This target is a DNA-binding protein from the Thermoproteaceae, and the stretch shown may be only one of its domains. The binder is a 64-residue minibinder built around two helices.

Target sequence: MTLRYIAEGRLVGGRCTRCGGAFFPYSPICIHCGGEARPEEVPRSGVVLSYSVVHVSNGRFKTPYTVAIAKFGDFQLPGYVKEGPVDIGDEVVWEVGELEGDRWYYFRRLR

Starting binder: DEALAELIRVLMRRMFEFSDAVEDYLRAKREGRPESELRRFAERYFGYYEAYQAAIEALRRAQQ

Structure prediction before any mutation:
């Protein structure tokens, strides 16, 4: 389900109808309380919570590359940062596009 | 640094696995499969979610 959304250029998480909790990736059953969860669009912009600069290849990216955990509204998710650097507290947007030959999402610093 | 790169690779794999298992559940539900089968599909994808969450926590700790 999440992969289909990404192919459509969308990031979609879950929002529980029972407890109100948000989570990513999407699941029809809330991972917090077991209630029904509905799809909810991840807001476009968010804030970097943590990051690492990696100097060892993972087989896809030129080194060094950056992976961040960022918060978009109530959703937190990991992502590669296209054209780093970033720091904690920086504003980022997510985009869907070509990421080393695959259609996938990544983050980009706004400022 | 090699451990971090491997962790990131595993994390991405866990995300794919979870998403695929959720799709299997949704497909089984749309097909009207018996509740016992739906329960088995759900247990499977929750197992993948637990693995994904473990990878996220490991990444978060590595980034501290």
């Amino acid at each position: 389900m999440t992969l289909r959304y990404i192919a459509e250029g969308r990031l979609v998480g879950g929002r529980c109808t029972r407890c109100g909790g948000a989570f990513f990736p999407y699941s029809p059953i809330c991972i917090h309380c077991g209630g029904e969860a509905r799809p909810e669009e991840v807001p476009r912009s968010g804030v970097v919570l943590s990051y690492s600069v990696v100097h060892v290849s993972n087989g896809r990216f030129k080194t060094p590359y950056t992976v961040a955990i960022a918060k978009f509204g109530d959703f937190q998710l990991p992502g590669y940062v296209k054209e780093g650097p970033v720091d904690i507290g920086d504003e980022v947007v997510w985009e869907v596009g070509e990421l080393e030959g695959d259609r996938w999402y990544y983050f980009r610093r706004l400022r | 640094d090699e451990a971090l790169a491997e962790l990131i690779r595993v994390l991405m794999r866990r995300m794919f696995e979870f998403s695929d298992a959720v799709e299997d559940y949704l497909r089984a539900k749309r097909e009207g499969r018996p509740e016992s089968e739906l329960r088995r599909f759900a247990e499977r994808y929750f197992g993948y979610y637990e693995a994904y969450q473990a990878a996220i926590e490991a990444l978060r700790r590595a980034q501290q």

Where does the binder sit? It covers a mostly greasy surface. On the target, a loop running from F24 to I31 offers prolines and isoleucines, and strands around S50 to V54 and Y65 to I69 add a mix of polar edges and nonpolar side chains. P78, W104 and the chain's first residues, M1 to R4, complete the site. Both the structures and the binding outcomes come from a prediction model's view of the interface; nothing here is tested in a lab.

In each round, replacements go into the best design so far, the parent, and are kept only if the prediction favors the new version.

## Round 1: L11E

L11 lies in the binder's helix 1. Sort L11E into one of three bins: stronger binder, weaker binder, or no change.

Result: Weaker binder, by a large predicted margin. In the parent, L11 rests against the target's P78. With E11, the model no longer places the complex with any certainty. A likely reason is that a charged side chain is a poor partner for a nonpolar proline.

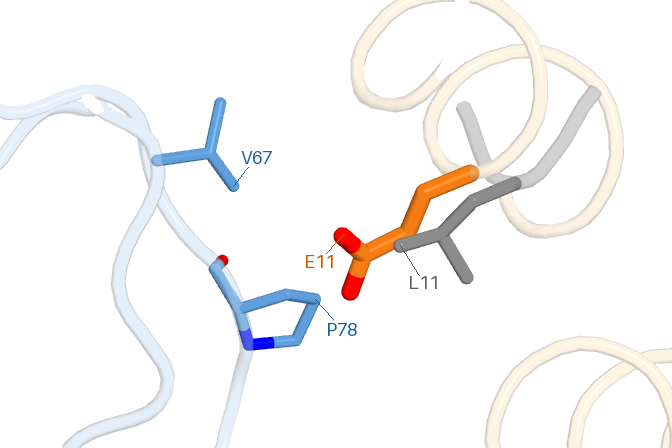
L11E near the target's V67 and P78, with the old side chain in gray, the new one in orange and the target's residues in blue. Dashes in these pictures mark polar contacts in a single prediction; the description keeps to bonds found in a majority of the models.

## Round 2: E23M/I56S/L59G/Q63E

E23 is in helix 1; the other three are in helix 2. Would E23M/I56S/L59G/Q63E strengthen how the binder grips the target?

Result: No, it is predicted to weaken the grip badly. E23 starts with a salt bridge to the target's R4 and a hydrogen bond to the backbone of M1. I56 touches P78, L59 touches I69, and Q63 hydrogen-bonds along the strand from S50 to S52 and to V67. The new version has no dependable placement, so no contacts can be compared. Losing the charge partner for R4 may contribute, but four changes arrive together and none can be singled out.

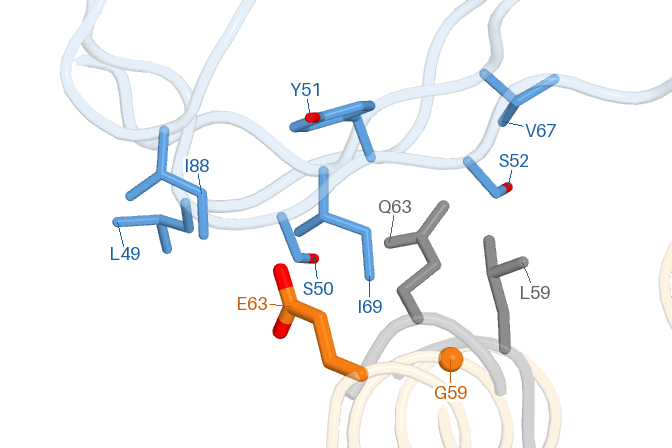
Q63E and L59G near the target's S50, Y51, S52, V67 and I69.

## Round 3: D1E/E23R/L59M/Q63L

D1 is in the loop ahead of helix 1. How would you describe the impact of D1E/E23R/L59M/Q63L on binding?

Result: Negative, most likely, and the predicted drop is large. In the parent, D1 sits against the target's V56, while E23, L59 and Q63 hold the contacts just described. Again the model finds no placement it trusts. E23R sets a positive charge near the target's positive R4, which plausibly repels, though the other three replacements may share the blame.

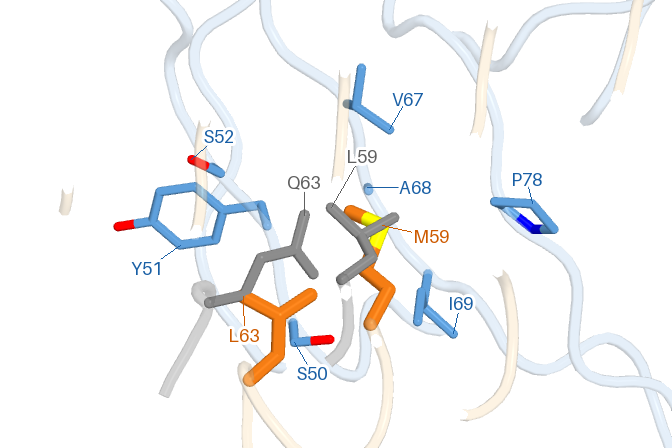
Q63L and L59M near the target's S50, Y51, S52, V67 and I69.

## Round 4: F46L

F46 is in helix 2. Stronger binder, weaker binder, or no change: where does F46L belong?

Result: Weaker binder, the prediction says, by a clear margin. F46 lies against the target's I29 and I31; L46 keeps only a faint touch on I31. Elsewhere, M12 gains W104 while M15 loses F24. Leucine is smaller than phenylalanine, so it probably covers less of this greasy loop.

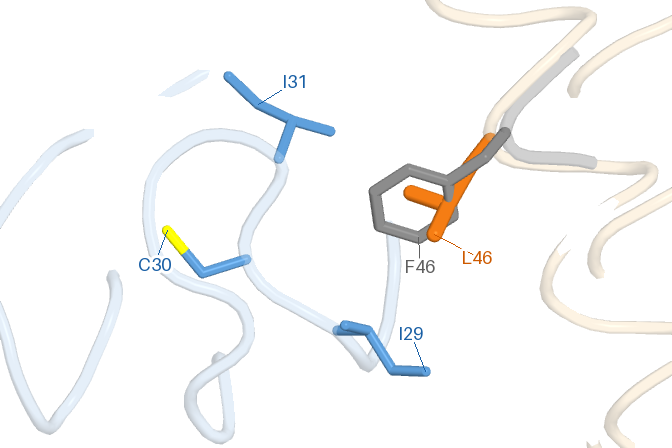
F46L near the target's I29, C30 and I31.

## Round 5: A5P

A5 is near the start of helix 1. Would A5P strengthen how the binder grips the target?

Result: No, the predicted grip is much weaker. A5 touches the target's V56, and P5 touches Y65 instead. Neighboring L4 leaves V54 for L99 and E100, and M12 gains D102. Farther away, E23 loses its salt bridge with R4 and Q63 loses its hydrogen bond to S52. Proline is rigid and may disturb how this end of the helix settles.

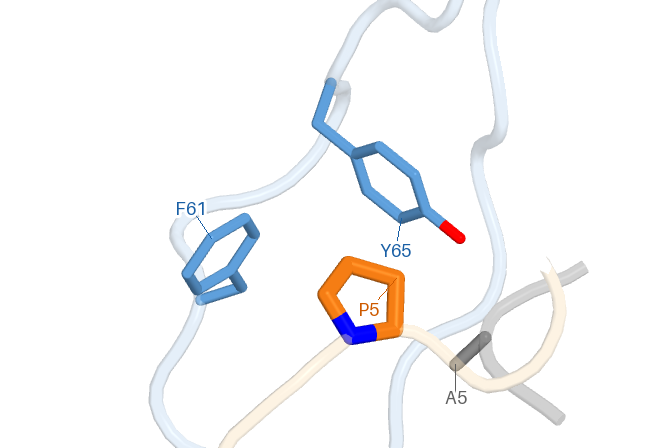
A5P near the target's F61 and Y65.

## Round 6: Q63V

Q63 is near the end of helix 2. How would you describe the impact of Q63V on binding?

Result: Negative, most likely, with a large predicted loss. Q63 hydrogen-bonds to the target's S50 and S52 and to the backbone of Y51 and V67. V63 still touches S50, Y51 and S52, but every one of those hydrogen bonds is gone. Valine's side chain cannot form them, which probably matters beside such a polar strand.

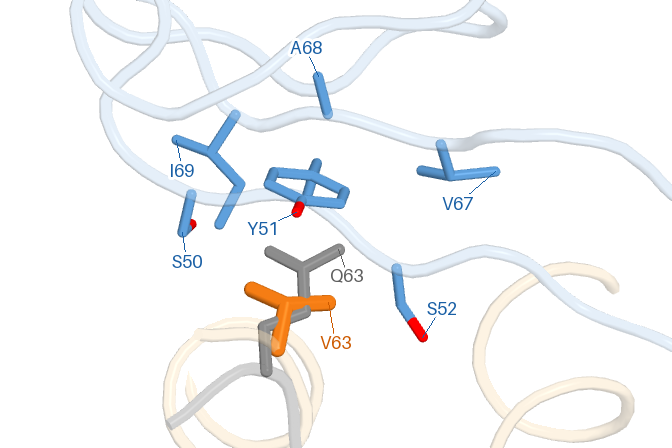
Q63V near the target's S50, Y51, S52, V67 and I69.

## Round 7: V22P

V22 is well inside helix 1. Sort V22P: stronger binder, weaker binder, or no change?

Result: Weaker binder, with a large predicted loss. Curiously, both V22 and P22 touch the target's P28, so the local contact survives. The binder as a whole moves, though: L4 loses V54, I8 loses V67 and L11 loses P78, while E2 picks up V54 and H55. Proline fits badly in the middle of a helix, and that likely disturbs more than its own position.

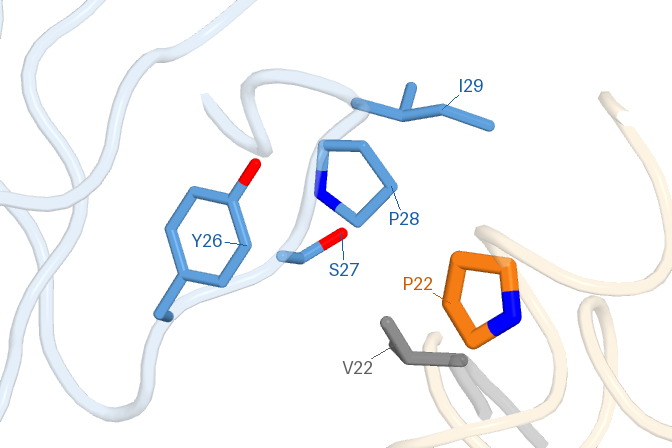
V22P near the target's Y26, S27, P28 and I29.

## Round 8: D1R/A5K/E23Y/L26D

All but D1 are in helix 1. Does D1R/A5K/E23Y/L26D strengthen how the binder grips the target?

Result: No, the prediction is a much weaker grip. In the parent, D1 and A5 touch the target's V56, E23 pairs with R4, and L26 covers M1 and P28. None of this can be followed into the new version, whose placement is unreliable. Charge entering the greasy spots held by A5 and L26 is a plausible problem, but the set cannot be untangled.

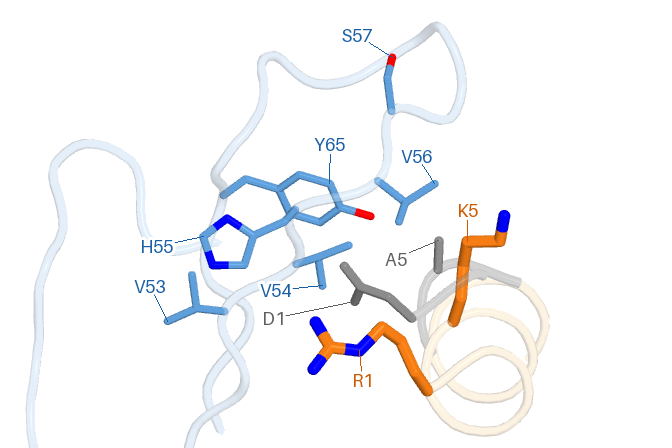
A5K and D1R near the target's V54, H55, V56 and Y65.

## Round 9: M15Q/F16R/D20E/Q53K

The first three are in helix 1, and Q53 is in helix 2. How would you describe the impact of M15Q/F16R/D20E/Q53K on binding?

Result: Positive, most likely, by a clear predicted margin. M15 touches the target's F24, P78 and W104; Q15 instead touches W104 and Y105 and hydrogen-bonds to both. R16 keeps F16's contact with W104 but gives up L3. Position 20 only grazes L3 before and after, and position 53 has no lasting contact either way. Elsewhere, I8 gains Y65, M12 gains F61 and S19 gains T2. Glutamine's ability to hydrogen-bond may help here, but the four replacements share the credit. All four carry forward into the new parent.

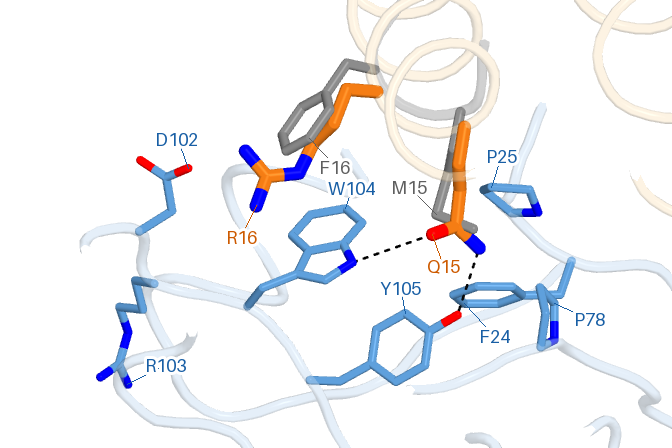
M15Q and F16R near the target's F24, P78, D102, W104 and Y105.

## Round 10: L4F/L11F/Y25W/L26V

All four are in helix 1. Which bin suits L4F/L11F/Y25W/L26V: stronger binder, weaker binder, or no change?

Result: Weaker binder, as predicted, by a clear margin. F4 trades the target's V54 for a broad set: S50, Y51, S52, V67 and I69. F11 keeps P78. But W25 loses P28, and V26 keeps M1 while losing P28 too. The binder shifts, and E2 and A5 both leave V56. The larger contact at position 4 perhaps fails to repay the losses around P28, though the mix hides each part's share.

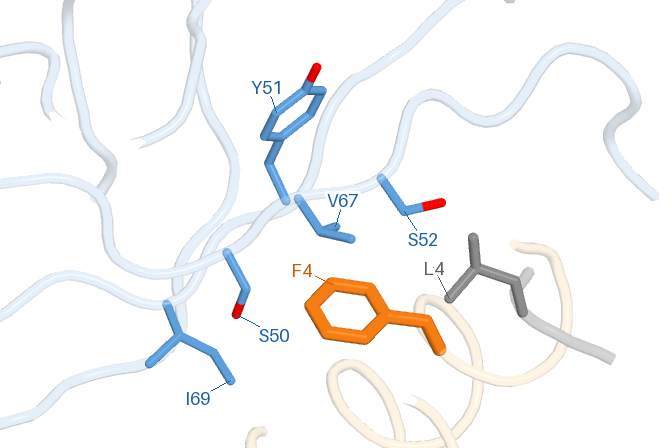
L4F near the target's S50, Y51, S52, V67 and I69.

## Round 11: R9H

R9 is in helix 1. Would R9H strengthen how the binder grips the target?

Result: Yes, it is predicted to strengthen binding by a clear margin. R9 merely brushes the target's N58. H9 hydrogen-bonds to Y65 and lies against both Y65 and V67. The binder resettles: D1's backbone hydrogen-bonds to S52, L4 moves from V54 to S52, and I8 reaches A68, while E2 and A5 leave V56. Histidine is aromatic and can also hydrogen-bond, which probably suits a tyrosine neighbor. R9H joins the four earlier replacements in the parent.

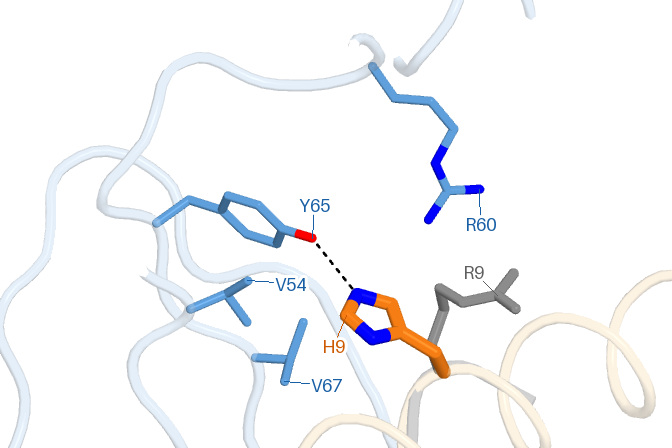
R9H near the target's V54, R60, Y65 and V67.

## Round 12: R13E/R16N/F18M/F46Y

Only F46 is in helix 2. How would you describe the impact of R13E/R16N/F18M/F46Y on binding?

Result: Negative, most likely, and heavily so. In this parent, R16 forms a salt bridge with the target's D102 and touches W104; N16 only skims W104. F18 covers P25, S27 and I31, but M18 keeps P25 alone. Y46 has a fainter hold on I29 than F46, and position 13 has no lasting contact in either version. Y49 also loses its hydrogen bond to the backbone of C30. Uncharged asparagine cannot form the salt bridge, one likely cost among several.

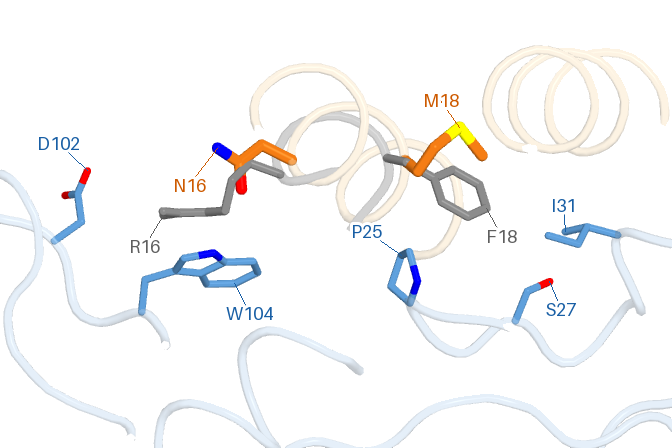
F18M and R16N near the target's P25, S27, I31, D102 and W104.

## Round 13: L4I/F18L/I56L/L59F

Two positions are in each helix. Sort L4I/F18L/I56L/L59F: stronger binder, weaker binder, or no change?

Result: Weaker binder, by a clear predicted margin. I4 has a lighter touch on the target's S52 than L4, and L18 keeps P25 but drops S27 and I31. L56 improves on I56's slight contact with I31, and F59 holds I69 just as L59 does. Elsewhere, F46 loses I29 and Q63 loses its hydrogen bond to S50, despite new contacts from Q15 and S19. Leucine's smaller size may explain the loss at position 18, but not necessarily the whole result.

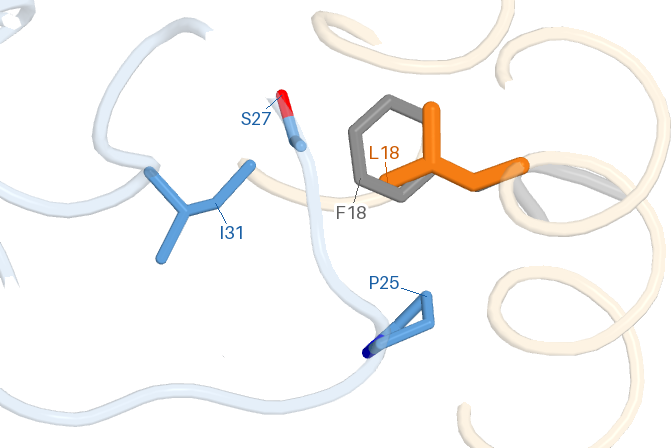
F18L near the target's P25, S27 and I31.

## Round 14: M12L/R13Q/Q15W/F46Y

Three are in helix 1 and F46 is in helix 2. Would M12L/R13Q/Q15W/F46Y strengthen how the binder grips the target?

Result: No, it is predicted to weaken the grip severely. In the parent, M12 touches the target's V67, P78 and G79. Q15 touches F24, P78 and Y105 and hydrogen-bonds to Y105, while F46 covers I29. R13 has no steady partner. The new complex cannot be placed reliably. Tryptophan is far bulkier than glutamine and may crowd position 15, but the combination leaves that unproven.

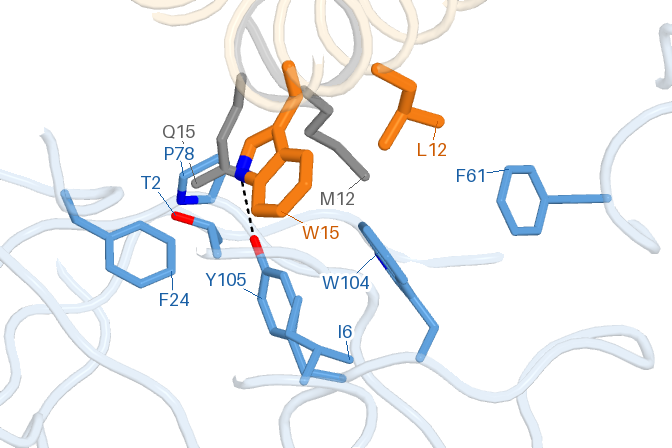
Q15W and M12L near the target's F24, F61, P78, W104 and Y105.

## Round 15: A5L/E23Q/L26N/Y49F

Y49 is in helix 2, the rest in helix 1. How would you describe the impact of A5L/E23Q/L26N/Y49F on binding?

Result: Negative, most likely, with a large predicted drop. L5 makes only light contacts, as A5 does. E23 hydrogen-bonds to the backbone of the target's M1 and T2, whereas Q23 just grazes M1 and L3. N26 swaps P28 for M1. F49 keeps I31 but loses I29, C30 and the hydrogen bond to C30's backbone. The binder shifts, and D1's bond to S52 disappears. Phenylalanine lacks tyrosine's hydroxyl, so that loss at 49 makes sense, but its share is unknown.

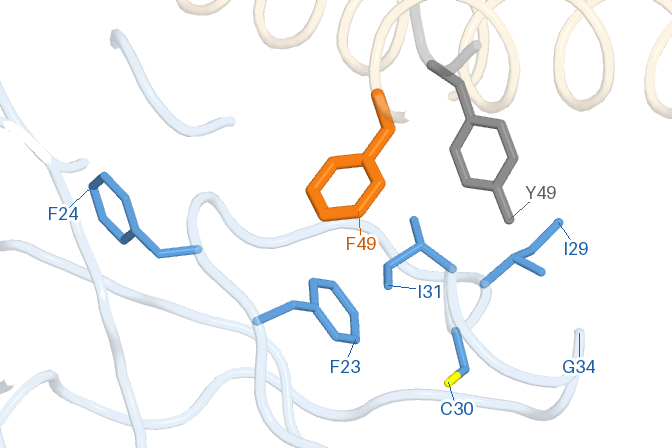
Y49F near the target's F24, I29, C30 and I31.

## Round 16: H9L/R30A/Y45H/Q63L

Positions 9 and 30 are in helix 1, and 45 and 63 are in helix 2. Into which bin does H9L/R30A/Y45H/Q63L fall: stronger binder, weaker binder, or no change?

Result: Weaker binder, by a large predicted margin. L9 leaves the target's Y65 and V67 for N58 and R60. A30 removes a positive charge close to R4, yet finds no partner. H45 keeps the hydrogen bond to S27 and trades P28 for I29. L63 touches more residues than Q63, from S50 to S52 plus A68 and I69, but loses the hydrogen bond to S50. The binder shifts, and D1's bond to S52 goes. Leucine cannot replace the hydrogen bonds at 9 and 63, which may be part of the cost.

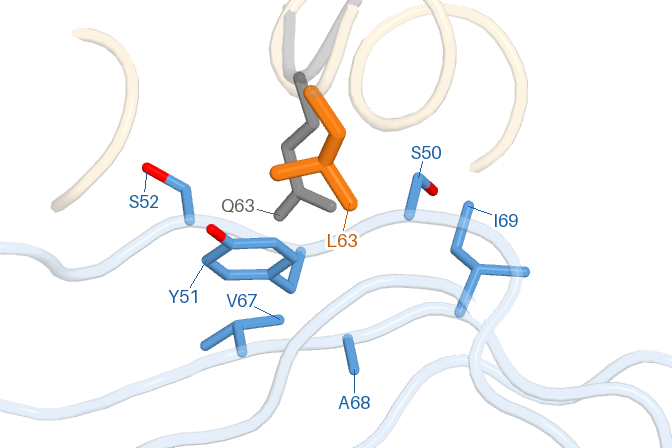
Q63L near the target's S50, Y51, S52, A68 and I69.

## Round 17: H9L/S19A/Y49M/Q63L

H9L and Q63L return with new company, one in each helix. Would H9L/S19A/Y49M/Q63L strengthen how the binder grips the target?

Result: No, binding is predicted to stay roughly where it was. L9 only skims the target's V54, Y65 and V67, A19 keeps S19's contact with P25, M49 retains a trace of I31, and L63 has no lasting contact. Y45 swaps S27 and P28 for I29, F41 also gains I29, and Q15 gains W104. So many contacts fade that a level outcome is surprising, and the contacts do not explain it. With no gain, the parent stays.

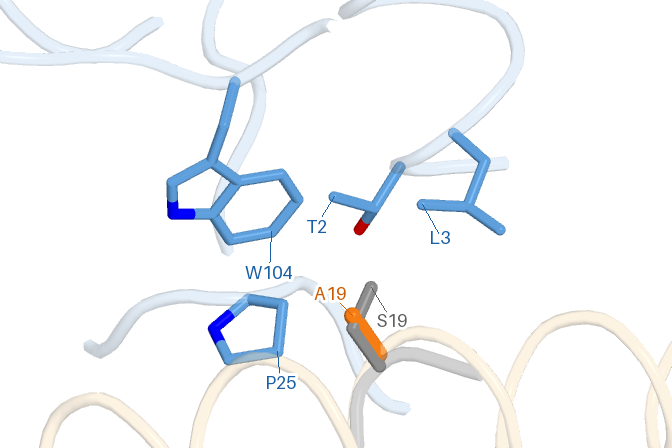
S19A near the target's T2, L3, P25 and W104.

## Round 18: A5K/Q15N/Y49F/K53E

The first two are in helix 1, the others in helix 2. How would you describe the impact of A5K/Q15N/Y49F/K53E on binding?

Result: Negative, most likely, and the predicted loss is large. In the parent, A5 lightly touches the target's S52, V54 and V67, Q15 hydrogen-bonds to Y105, Y49 bonds to the backbone of C30, and K53 lies against I31. The new version has no trustworthy placement. Asparagine is shorter than glutamine and may not reach as well, but nothing here isolates it.

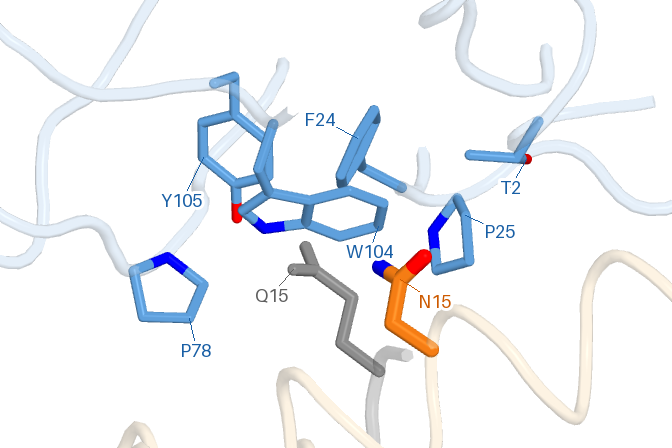
Q15N near the target's F24, P78, W104 and Y105.

## What this target wants

The best design overall is the one from round 11: the starting binder with R9H, M15Q, F16R, D20E and Q53K. It is predicted to bind far better than the start.

Final binder: DEALAELIHVLMRRQREFSEAVEDYLRAKREGRPESELRRFAERYFGYYEAYKAAIEALRRAQQ

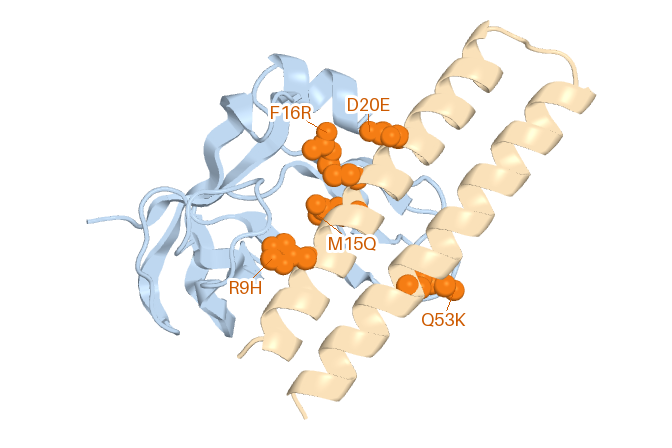
The whole final complex, with the target in pale blue, the binder in pale orange and the side chains that differ from the start as orange spheres.

What do the predictions favor? First, nonpolar side chains where the target is greasy. L11 belongs against P78, and a charge there is costly even on its own. F46 suits I29 better than leucine does; tyrosine appears only in losing mixtures. F18 covers P25, S27 and I31, and both smaller replacements lose part of that, again in mixtures.

Second, polar groups where the target can answer them. H9 beside Y65 is the clearest single gain, although H9L sits in one set that holds level. Q15 near Y105 and R16 near D102 look useful, but they arrive together with D20E and Q53K, so their separate worth is unknown. E23 suits the M1 to R4 end, and all four of its replacements fall in heavily losing sets. Q63 favors a hydrogen-bonding side chain: valine alone is costly in the starting design, yet leucine is tolerated in one later combination. Y49 is similarly open, since methionine appears in that same level set.

What should be avoided? Proline at A5 or V22, each a large predicted loss by itself, and charge on the greasy contacts. Extra contacts are also no guarantee, as F4 and L63 show. Changing one position at a time would settle much of what the mixtures leave open.